Side-chain preferences of a minibinder against release factor glutamine methyltransferase

A phenylalanine, set on a helix among threonines and tryptophans, is the most distinctive residue of this site. It belongs to the target, release factor glutamine methyltransferase from Pseudomonadota, here paired with a 67-residue minibinder. Structures and binding changes alike are predicted and scored by computer, not measured.

Target sequence: MSNPQSPPSPTLPGRLVASLRPPQGGQGVRVRELLLDAAQQLESMSESARADAEILLAHCLQKSRTWLFTWPEQSVSTAGEAHFQQLLTQRLRGVPVAHLTGQREFWTLNLKVTPDTLIPRPDTELLVETALSLLPPASVGEPPHILDLGTGTGAIALAIASERPDATLTACDFSATALAVARENAQSHGLHHVTLIQSNWFEALPTQRFTMIVTNPPYIETNDPHLAQGDVRFEPLSALTAGNDGLDDIRHIVQHAPAWLIQGGWLLLEHGYNQGVAVTALLRDAGFTEVRCLPDLAGNDRVSLGQWLNGE

Starting binder: MLLLELYYLLPSKLYQKFKKAIKKDPVDDEEFLEELFELMKKYRKKGIDIDNISEKEFEEIYKKVKK

Computed backbone of the complex, before any changes:
């Protein structure tokens, strides 16, 4: 049975009407009303107030966000509403949404997160996108071998693995608790071709050369006042800071990566909006070629990369 | 801008399909978003699993709405 094509019915989202009307036909509060009220409360403290409300309510109802959009008039049980209000109260006190739900969507995945790991950032998807764009097609040559330094939840490695089942992935982190989270994420997504190793950067890795090294290392200055503000307060400092200028870990990685890359291999690093000049200079000084800095969705410098052509 | 707004509005699997389609055939119109959301809502009400459709099928829907 074929459906009719797109008969458009442009109506306002329910946000403007639901707060002005009592529930109809049902005895409980409706999805639209809960979302509107929660978004209004969150406006003073969140730049993503509507999305926060949707993620929390979807979590409480064990539904997708698209389900909420599809059924805005659906009544919510008393228990579901009570659970939602509990999480909303904690969100209003500043607790990150991902800590309240225990998960964060990244790329095409839904990753477990805990306070022991960095919450995956939207800006980090540029690193995945760039990595995928540089890999040869799966039908060409030997399968790539990719190293993810400081893997945290596994976000970067697992996103790449999900797109390239032909690739070999090695992901490492200093933190055993972060690797436990990454292992759980790999298992729950069926991404078994990712090897997880506890290592301080390169120190415990088996001798080999990689097609590509990707990393989202700590890059915040130790005394940055933003560390005492917002969601970052709830994340481990060791995942955030890298010395007085924020570049200690990036310098270390750039200095050592050449020994771990094949001829023609790539190093890709995420960094802060104000670090592009310094990071590209580090890459050039170390002998990398084709050095570039790429902007994120907001237009800020975010990912720098270089190709290694000078090894044996 | 549009991709950042979509990132926060959509489940991640759908966002990736939108990102690929927009890079290939750009749009910058809020009416496009409204029409696409209403079409997705209509398909879900009919039981179509829009969250898991193929990339090819999504591209066809995208082109249909863009016109």
């Amino acid at each position: 049975m074929s459906n009719p094509q797109s008969p458009p019915s442009p109506t306002l989202p329910g946000r403007l009407v639901a707060s002005l009307r009592p529930p109809q036909g049902g005895q409980g509060v409706r999805v639209r009303e809960l979302l509107l009220d929660a978004a209004q409360q969150l406006e003073s403290m969140s730049e993503s107030a509507r999305a926060d409300a949707e993620i929390l309510l979807a979590h409480c109802l064990q539904k997708s966000r698209t389900w909420l959009f599809t059924w805005p008039e659906q009544s919510v049980s008393t228990a579901g509403e009570a659970h939602f209000q509990q999480l909303l109260t904690q969100r209003l006190r500043g607790v990150p949404v991902a800590h309240l739900t225990g998960q964060r969507e990244f790329w095409t995945l839904n990753l477990k997160v805990t306070p022991d790991t960095l919450i995956p950032r939207p800006d980090t998807e540029l690193l995945v996108e760039t990595a995928l764009s540089l890999l040869p097609p799966a039908s060409v040559g030997e399968p790539p071998h990719i190293l993810d330094l400081g893997t945290g939840t596994g976000a970067i490695a697992l996103a790449i693995a999900s797109e390239r089942p032909d690739a070999t992935l090695t992901a490492c982190d200093f933190s055993a608790t972060a690797l436990a989270v990454a292992r759980e994420n790999a298992q729950s997504h069926g991404l078994h071709h990712v090897t997880l190793i506890q290592s301080n950067w390169f120190e415990a890795l088996p001798t080999q050369r990689f097609t590509m090294i990707v990393t989202n290392p700590p890059y915040i200055e130790t005394n940055d006042p933003h560390l005492a503000q917002g969601d970052v307060r709830f994340e481990p400092l060791s995942a955030l800071t890298a010395g007085n200028d924020g570049l200690d870990d990036i310098r270390h990685i750039v200095q050592h990566a050449p020994a771990w890359l094949i001829q023609g291999g790539w190093l890709l690093l995420e960094h802060g909006y104000n670090q592009g000049v310094a990071v590209t200079a580090l890459l050039r000084d170390a002998g990398f070629t084709e050095v570039r800095c790429l902007p994120d969705l907001a237009g800020n410098d975010r990912v720098s990369l270089g190709q290694w052509l000078n090894g044996e | 801008m549009l991709l950042l707004e979509l990132y926060y509005l959509l489940p991640s699997k759908l966002y990736q399909k939108f990102k690929k389609a927009i890079k290939k055939d750009p749009v910058d119109d809020e009416e496009f978003l409204e029409e696409l959301f209403e079409l997705m809502k209509k398909y879900r009400k009919k039981g179509i699993d829009i969250d898991n459709i193929s990339e090819k099928e999504f591209e066809e829907i995208y082109k249909k709405v863009k016109k």

Initially, the binder's first helix lies against target S48, R65, P122 and L297. Its second meets target E105, W107, T108, E125 and E129, and its third covers target T66, F69 and T70. Each candidate carries mutations to the template, the best binder so far, and is compared with it.

1. Y15F with K41A is predicted to improve binding greatly. Binder residue 15, formerly just grazing target E125 and L297, settles against L297, while residue 41 moves from target F69 to T70. The binder shifts, adding hydrogen bonds from its S12 to target E125 and its D51 to target S64. Shedding a hydroxyl and a long charged chain may allow a closer fit, though neither mutation can be credited alone. This candidate becomes the template.

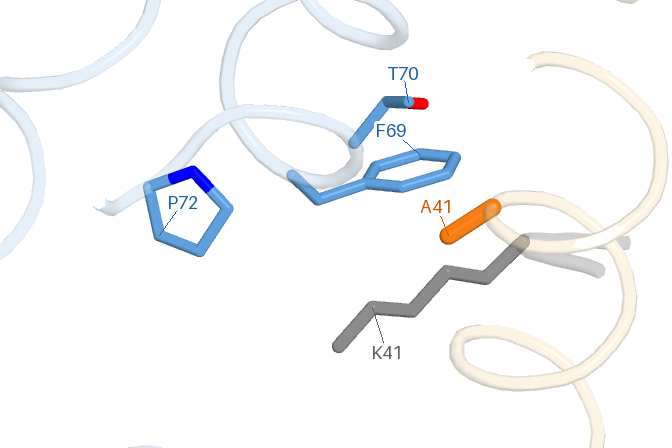
Binder K41A beside target F69, T70 and P72, with the old side chain gray, the new one orange and target residues blue. Only one of the repeated predictions is pictured each time, with dashes for its possible hydrogen bonds; some don't hold up in repeat predictions, and the text doesn't count them.

2. With Y8F and K19L, the binder is predicted to bind far more weakly. Its residue 8 retains contact with target S48 and a backbone hydrogen bond to target R65, but leucine cannot replace the salt bridge from K19 to target E129, and the binder repositions. The lost charge pair is a plausible cause, although the tyrosine hydroxyl may also matter.

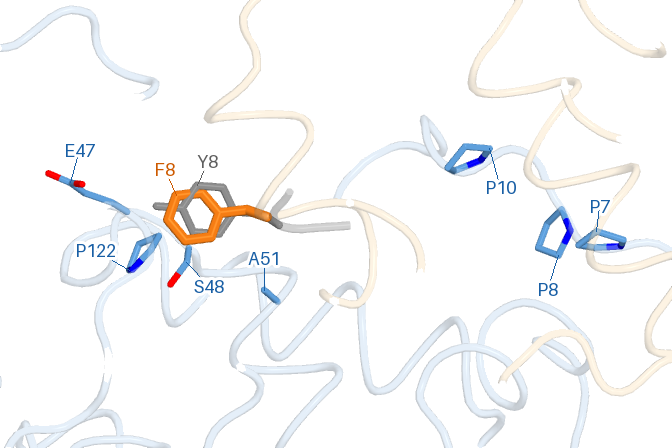
Binder Y8F among target residues including E47, S48, A51 and P122.

3. The predicted effect of E5I, E34D and L39E is strongly negative. Binder I5 reaches target P10 and binder D34 forms a salt bridge with target R15, yet binder F15 and F37 lose their hold on target L297 and F69, respectively. Residue 39 makes no lasting target contact in either form, so a charge replacing leucine may disturb the binder's own packing.

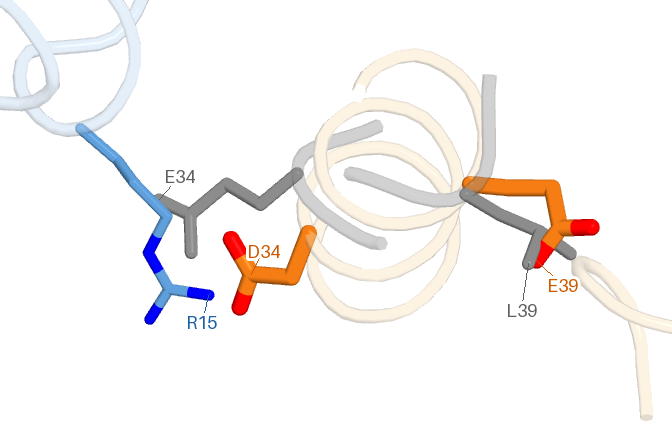
Binder E34D and L39E with target R15, the old binder superimposed on the new pose.

4. L4Q and E30K are expected to reduce affinity sharply. Glutamine rests against target L297 and A298, which leucine only brushed, while binder residue 30 stays clear of the target. The binder moves, separating its Q16 from target T108 and breaking the bond from its S12 to target E125. The local gain may come at the second helix's expense.

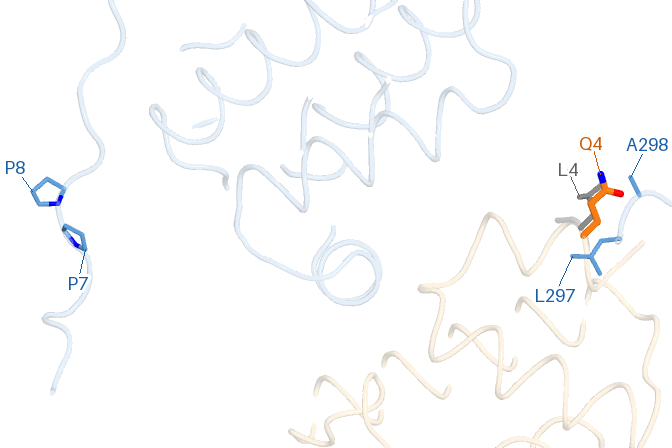
Binder L4Q near target P7, P8, L297 and A298.

5. The candidate carrying Y7A, K13A and D51L is far inferior by the score. It cannot be placed reliably, so its contacts are unknown. In the template, Y7 lies against target P122, K13 skims target W107 and T108, and D51 hydrogen-bonds to target S64 and T66. Losing both an aromatic surface and an acceptor for those hydroxyls could explain the result.

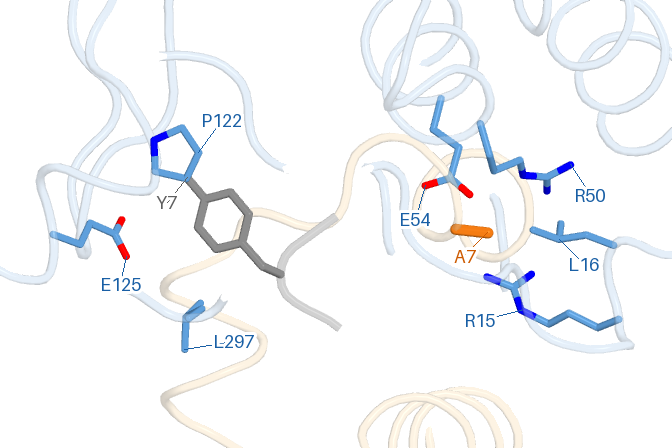
Binder Y7A, overlaid on the template's pose, with target residues including P122, E125 and L297.

6. E5I, F15Y and R44M leave predicted binding essentially unchanged, and the template stays. Methionine lies against target T66 and T70 but lacks arginine's hydrogen bond to T66. Binder Y15 loosens from target L297, and binder I5 finds no stable partner. Unless the effects offset one another, phenylalanine at 15 seems unnecessary for the first candidate's gain.

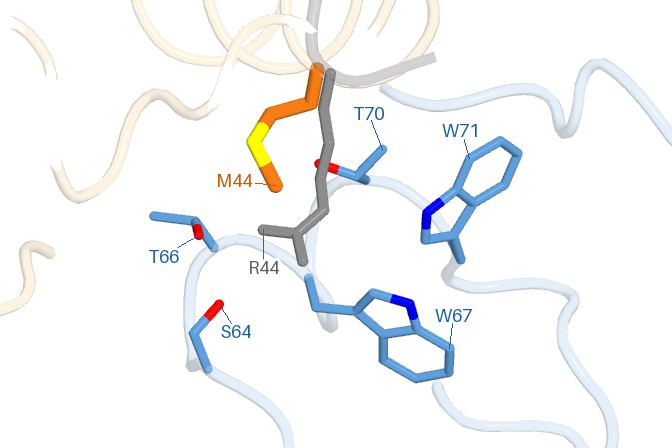
Binder R44M beside target S64, T66, W67, T70 and W71.

7. Together, E5I, E34D and R44Q are expected to enhance affinity. Where arginine hydrogen-bonded only to target T66, glutamine bonds to the backbone and side chain of T66 and to target T70, and also touches target W71. An amide, both donor and acceptor, suits these threonines. Binder residues 5 and 34 make no persistent target contact, so Q44 is the likeliest contributor, though it is not tested alone. All three mutations enter the template.

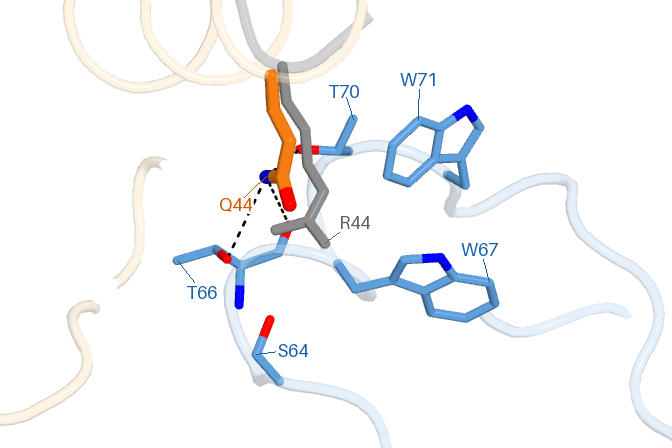
Binder R44Q with target S64, T66, W67, T70 and W71.

8. F37N, A41M and Q44S are predicted to impair binding severely. No dependable arrangement of the complex emerges. In the template, F37 covers target F69, A41 sits against target T70, and Q44 bonds to both threonines. Asparagine offers little nonpolar surface, methionine may crowd the helix and serine may be too short, but these possibilities cannot be separated.

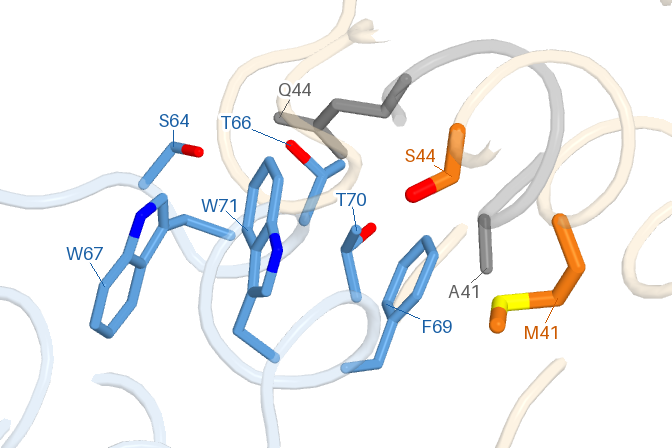
Binder Q44S and A41M, overlaid on the template's pose, near target T66, F69, T70 and W71.

9. For K13S, Q16R and Q44E, the predicted effect is heavily negative. The binder's position becomes uncertain. Previously its K13 and Q16 both touched target T108, with Q16 also meeting target W107 and hydrogen-bonding to target E125. Arginine might fit poorly there despite its complementary charge, and glutamate at 44 lacks the amide's ability to donate hydrogen bonds.

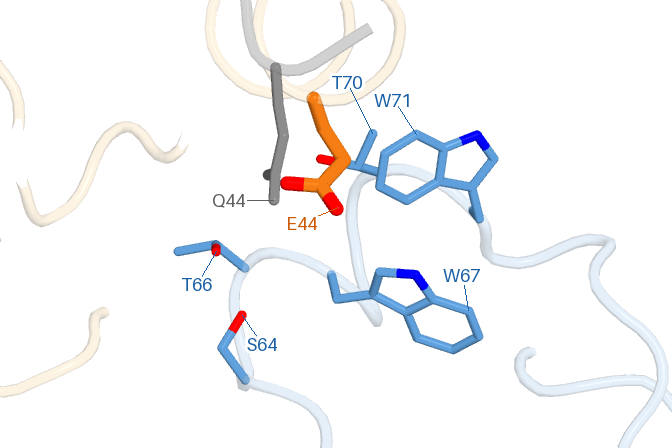
Binder Q44E, overlaid on the template's pose, near target S64, T66, W67, T70 and W71.

10. A binder bearing Q16Y and M40W is predicted to bind much more weakly. Large rings replace flexible side chains that fitted against target W107 and T108 (binder Q16) and target F69 (binder M40). Crowding is a reasonable inference, but there is no trustworthy model of the complex to confirm it.

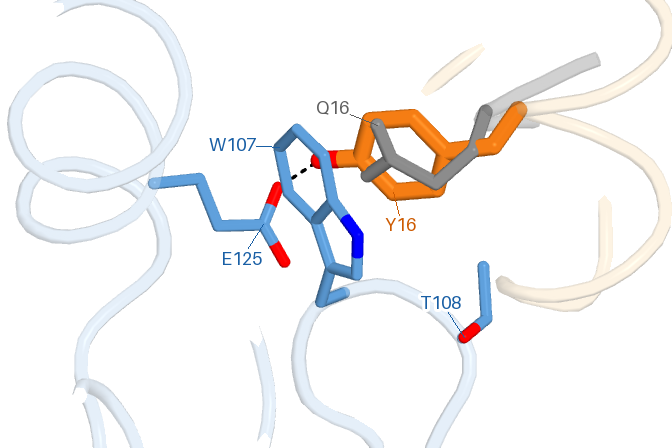
Binder Q16Y beside target W107, T108 and E125.

11. L9K, Q16D and D51E are expected to reduce affinity substantially. Again the binding geometry is unresolved. Aspartate at 16 would bring negative charge toward target E125, glutamine's former partner, while the longer glutamate at 51 might overshoot target S64 and T66. Binder L9 had only marginal contact with target E54 and R65.

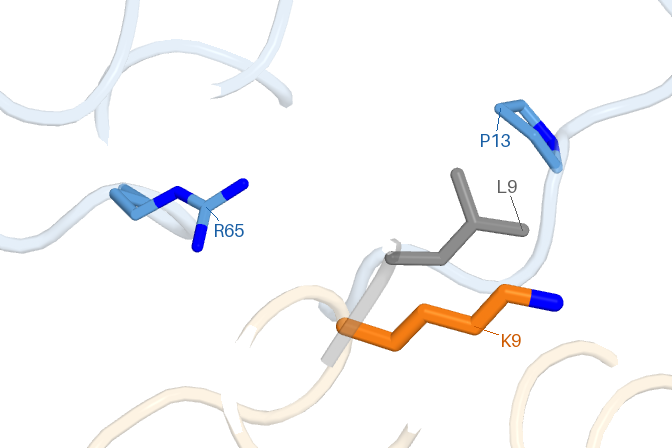
Binder L9K with target P13 and R65.

12. Q44E paired with D51G is markedly inferior by the score. Glutamate leans on target W67 and T70 without any of glutamine's hydrogen bonds, and glycine gives up those to target S64 and T66. Binder P11 and I50 also come away from target T66, suggesting that these polar bonds hold the surrounding packing in place.

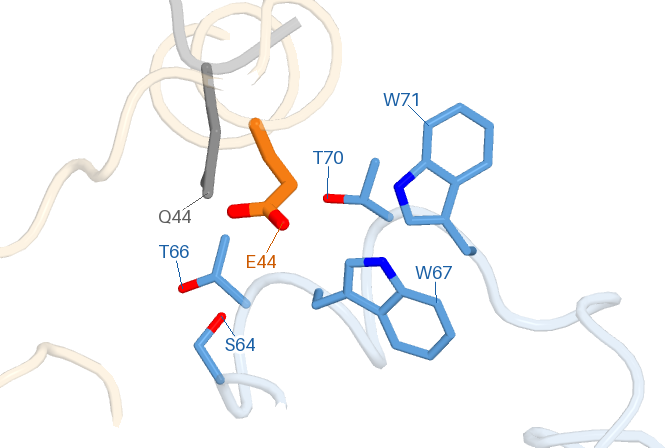
Binder Q44E near target T66, W67, T70 and W71, the old binder superimposed on the new pose.

13. With I22Q, L33V and M40L, the binder is predicted to bind more tightly. Leucine preserves methionine's contact with target F69, which binder A41 now also reaches, although the salt bridge from binder K23 to target E129 disappears. Binder residues 22 and 33 remain outside the interface. A snugger fit around F69 may contribute, but the contacts do not single out a cause. All three mutations are carried forward.

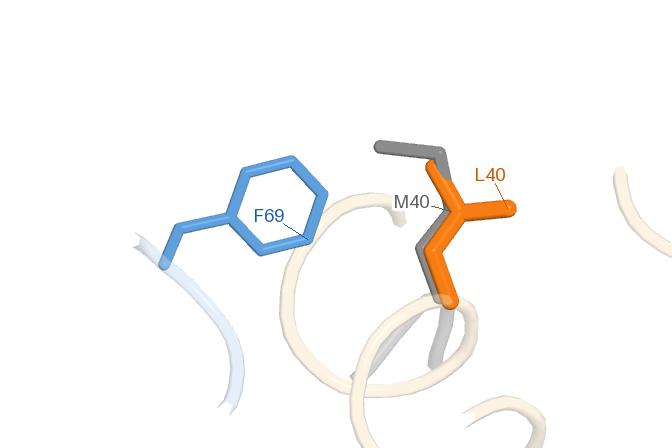
Binder M40L beside target F69.

14. Y8F, L9H and L10K are predicted to impair binding greatly. Binder residue 8 still touches target S48 but loses its backbone hydrogen bond to target R65, while residues 9 and 10 remain peripheral. Binder P11 and L40 part from target T66 and F69, respectively, even as binder S12 regains its bond to target E125. The mutations may distort the end of the first helix.

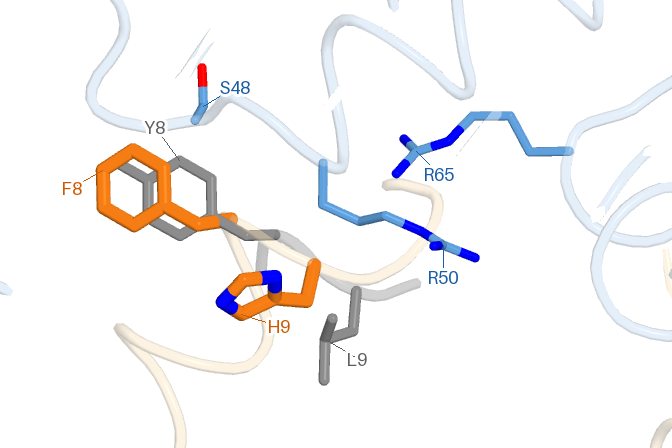
Binder Y8F and L9H with target S48, R50 and R65.

The best design overall is candidate 13, which carries E5I, Y15F, I22Q, L33V, E34D, M40L, K41A and R44Q. It is far superior to the starting binder by the score, and its interface is modelled with confidence.

Final binder: MLLLILYYLLPSKLFQKFKKAQKKDPVDDEEFVDELFELLAKYQKKGIDIDNISEKEFEEIYKKVKK

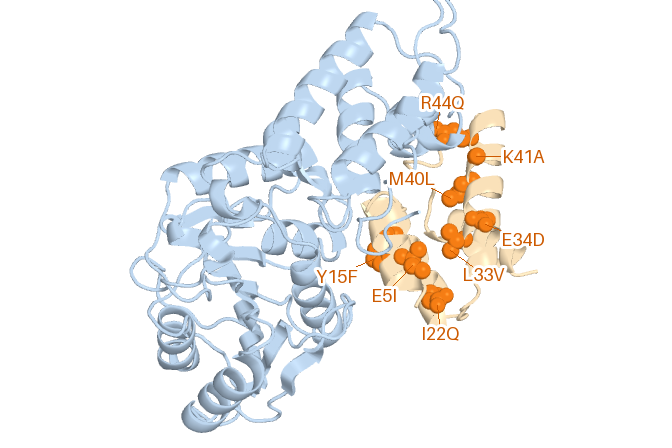
The whole final complex, with the target pale blue, the binder pale orange and side chains that differ from the start as orange spheres.

Against this target, the predictions favor hydrogen-bonding partners for S64, T66 and T70: a neutral amide at binder position 44 and aspartate at 51. Around target F69 they favor closely fitting nonpolar groups, supplied by binder F37, L40 and a small A41. Elsewhere they support keeping binder Q16 against target W107, T108 and E125, binder K19 opposite target E129, and binder Y7 and Y8 against target P122 and S48, respectively.

The predictions disfavor acidic residues at binder positions 16, 39 and 44, bulky replacements at 16, 40 and 41, and loss of Y7, Y8, K19, F37 or D51. Because every candidate combines mutations, each preference remains an inference. Across the series, a new peripheral contact appears to be worth less than preserving the fit around the target's threonines and phenylalanine.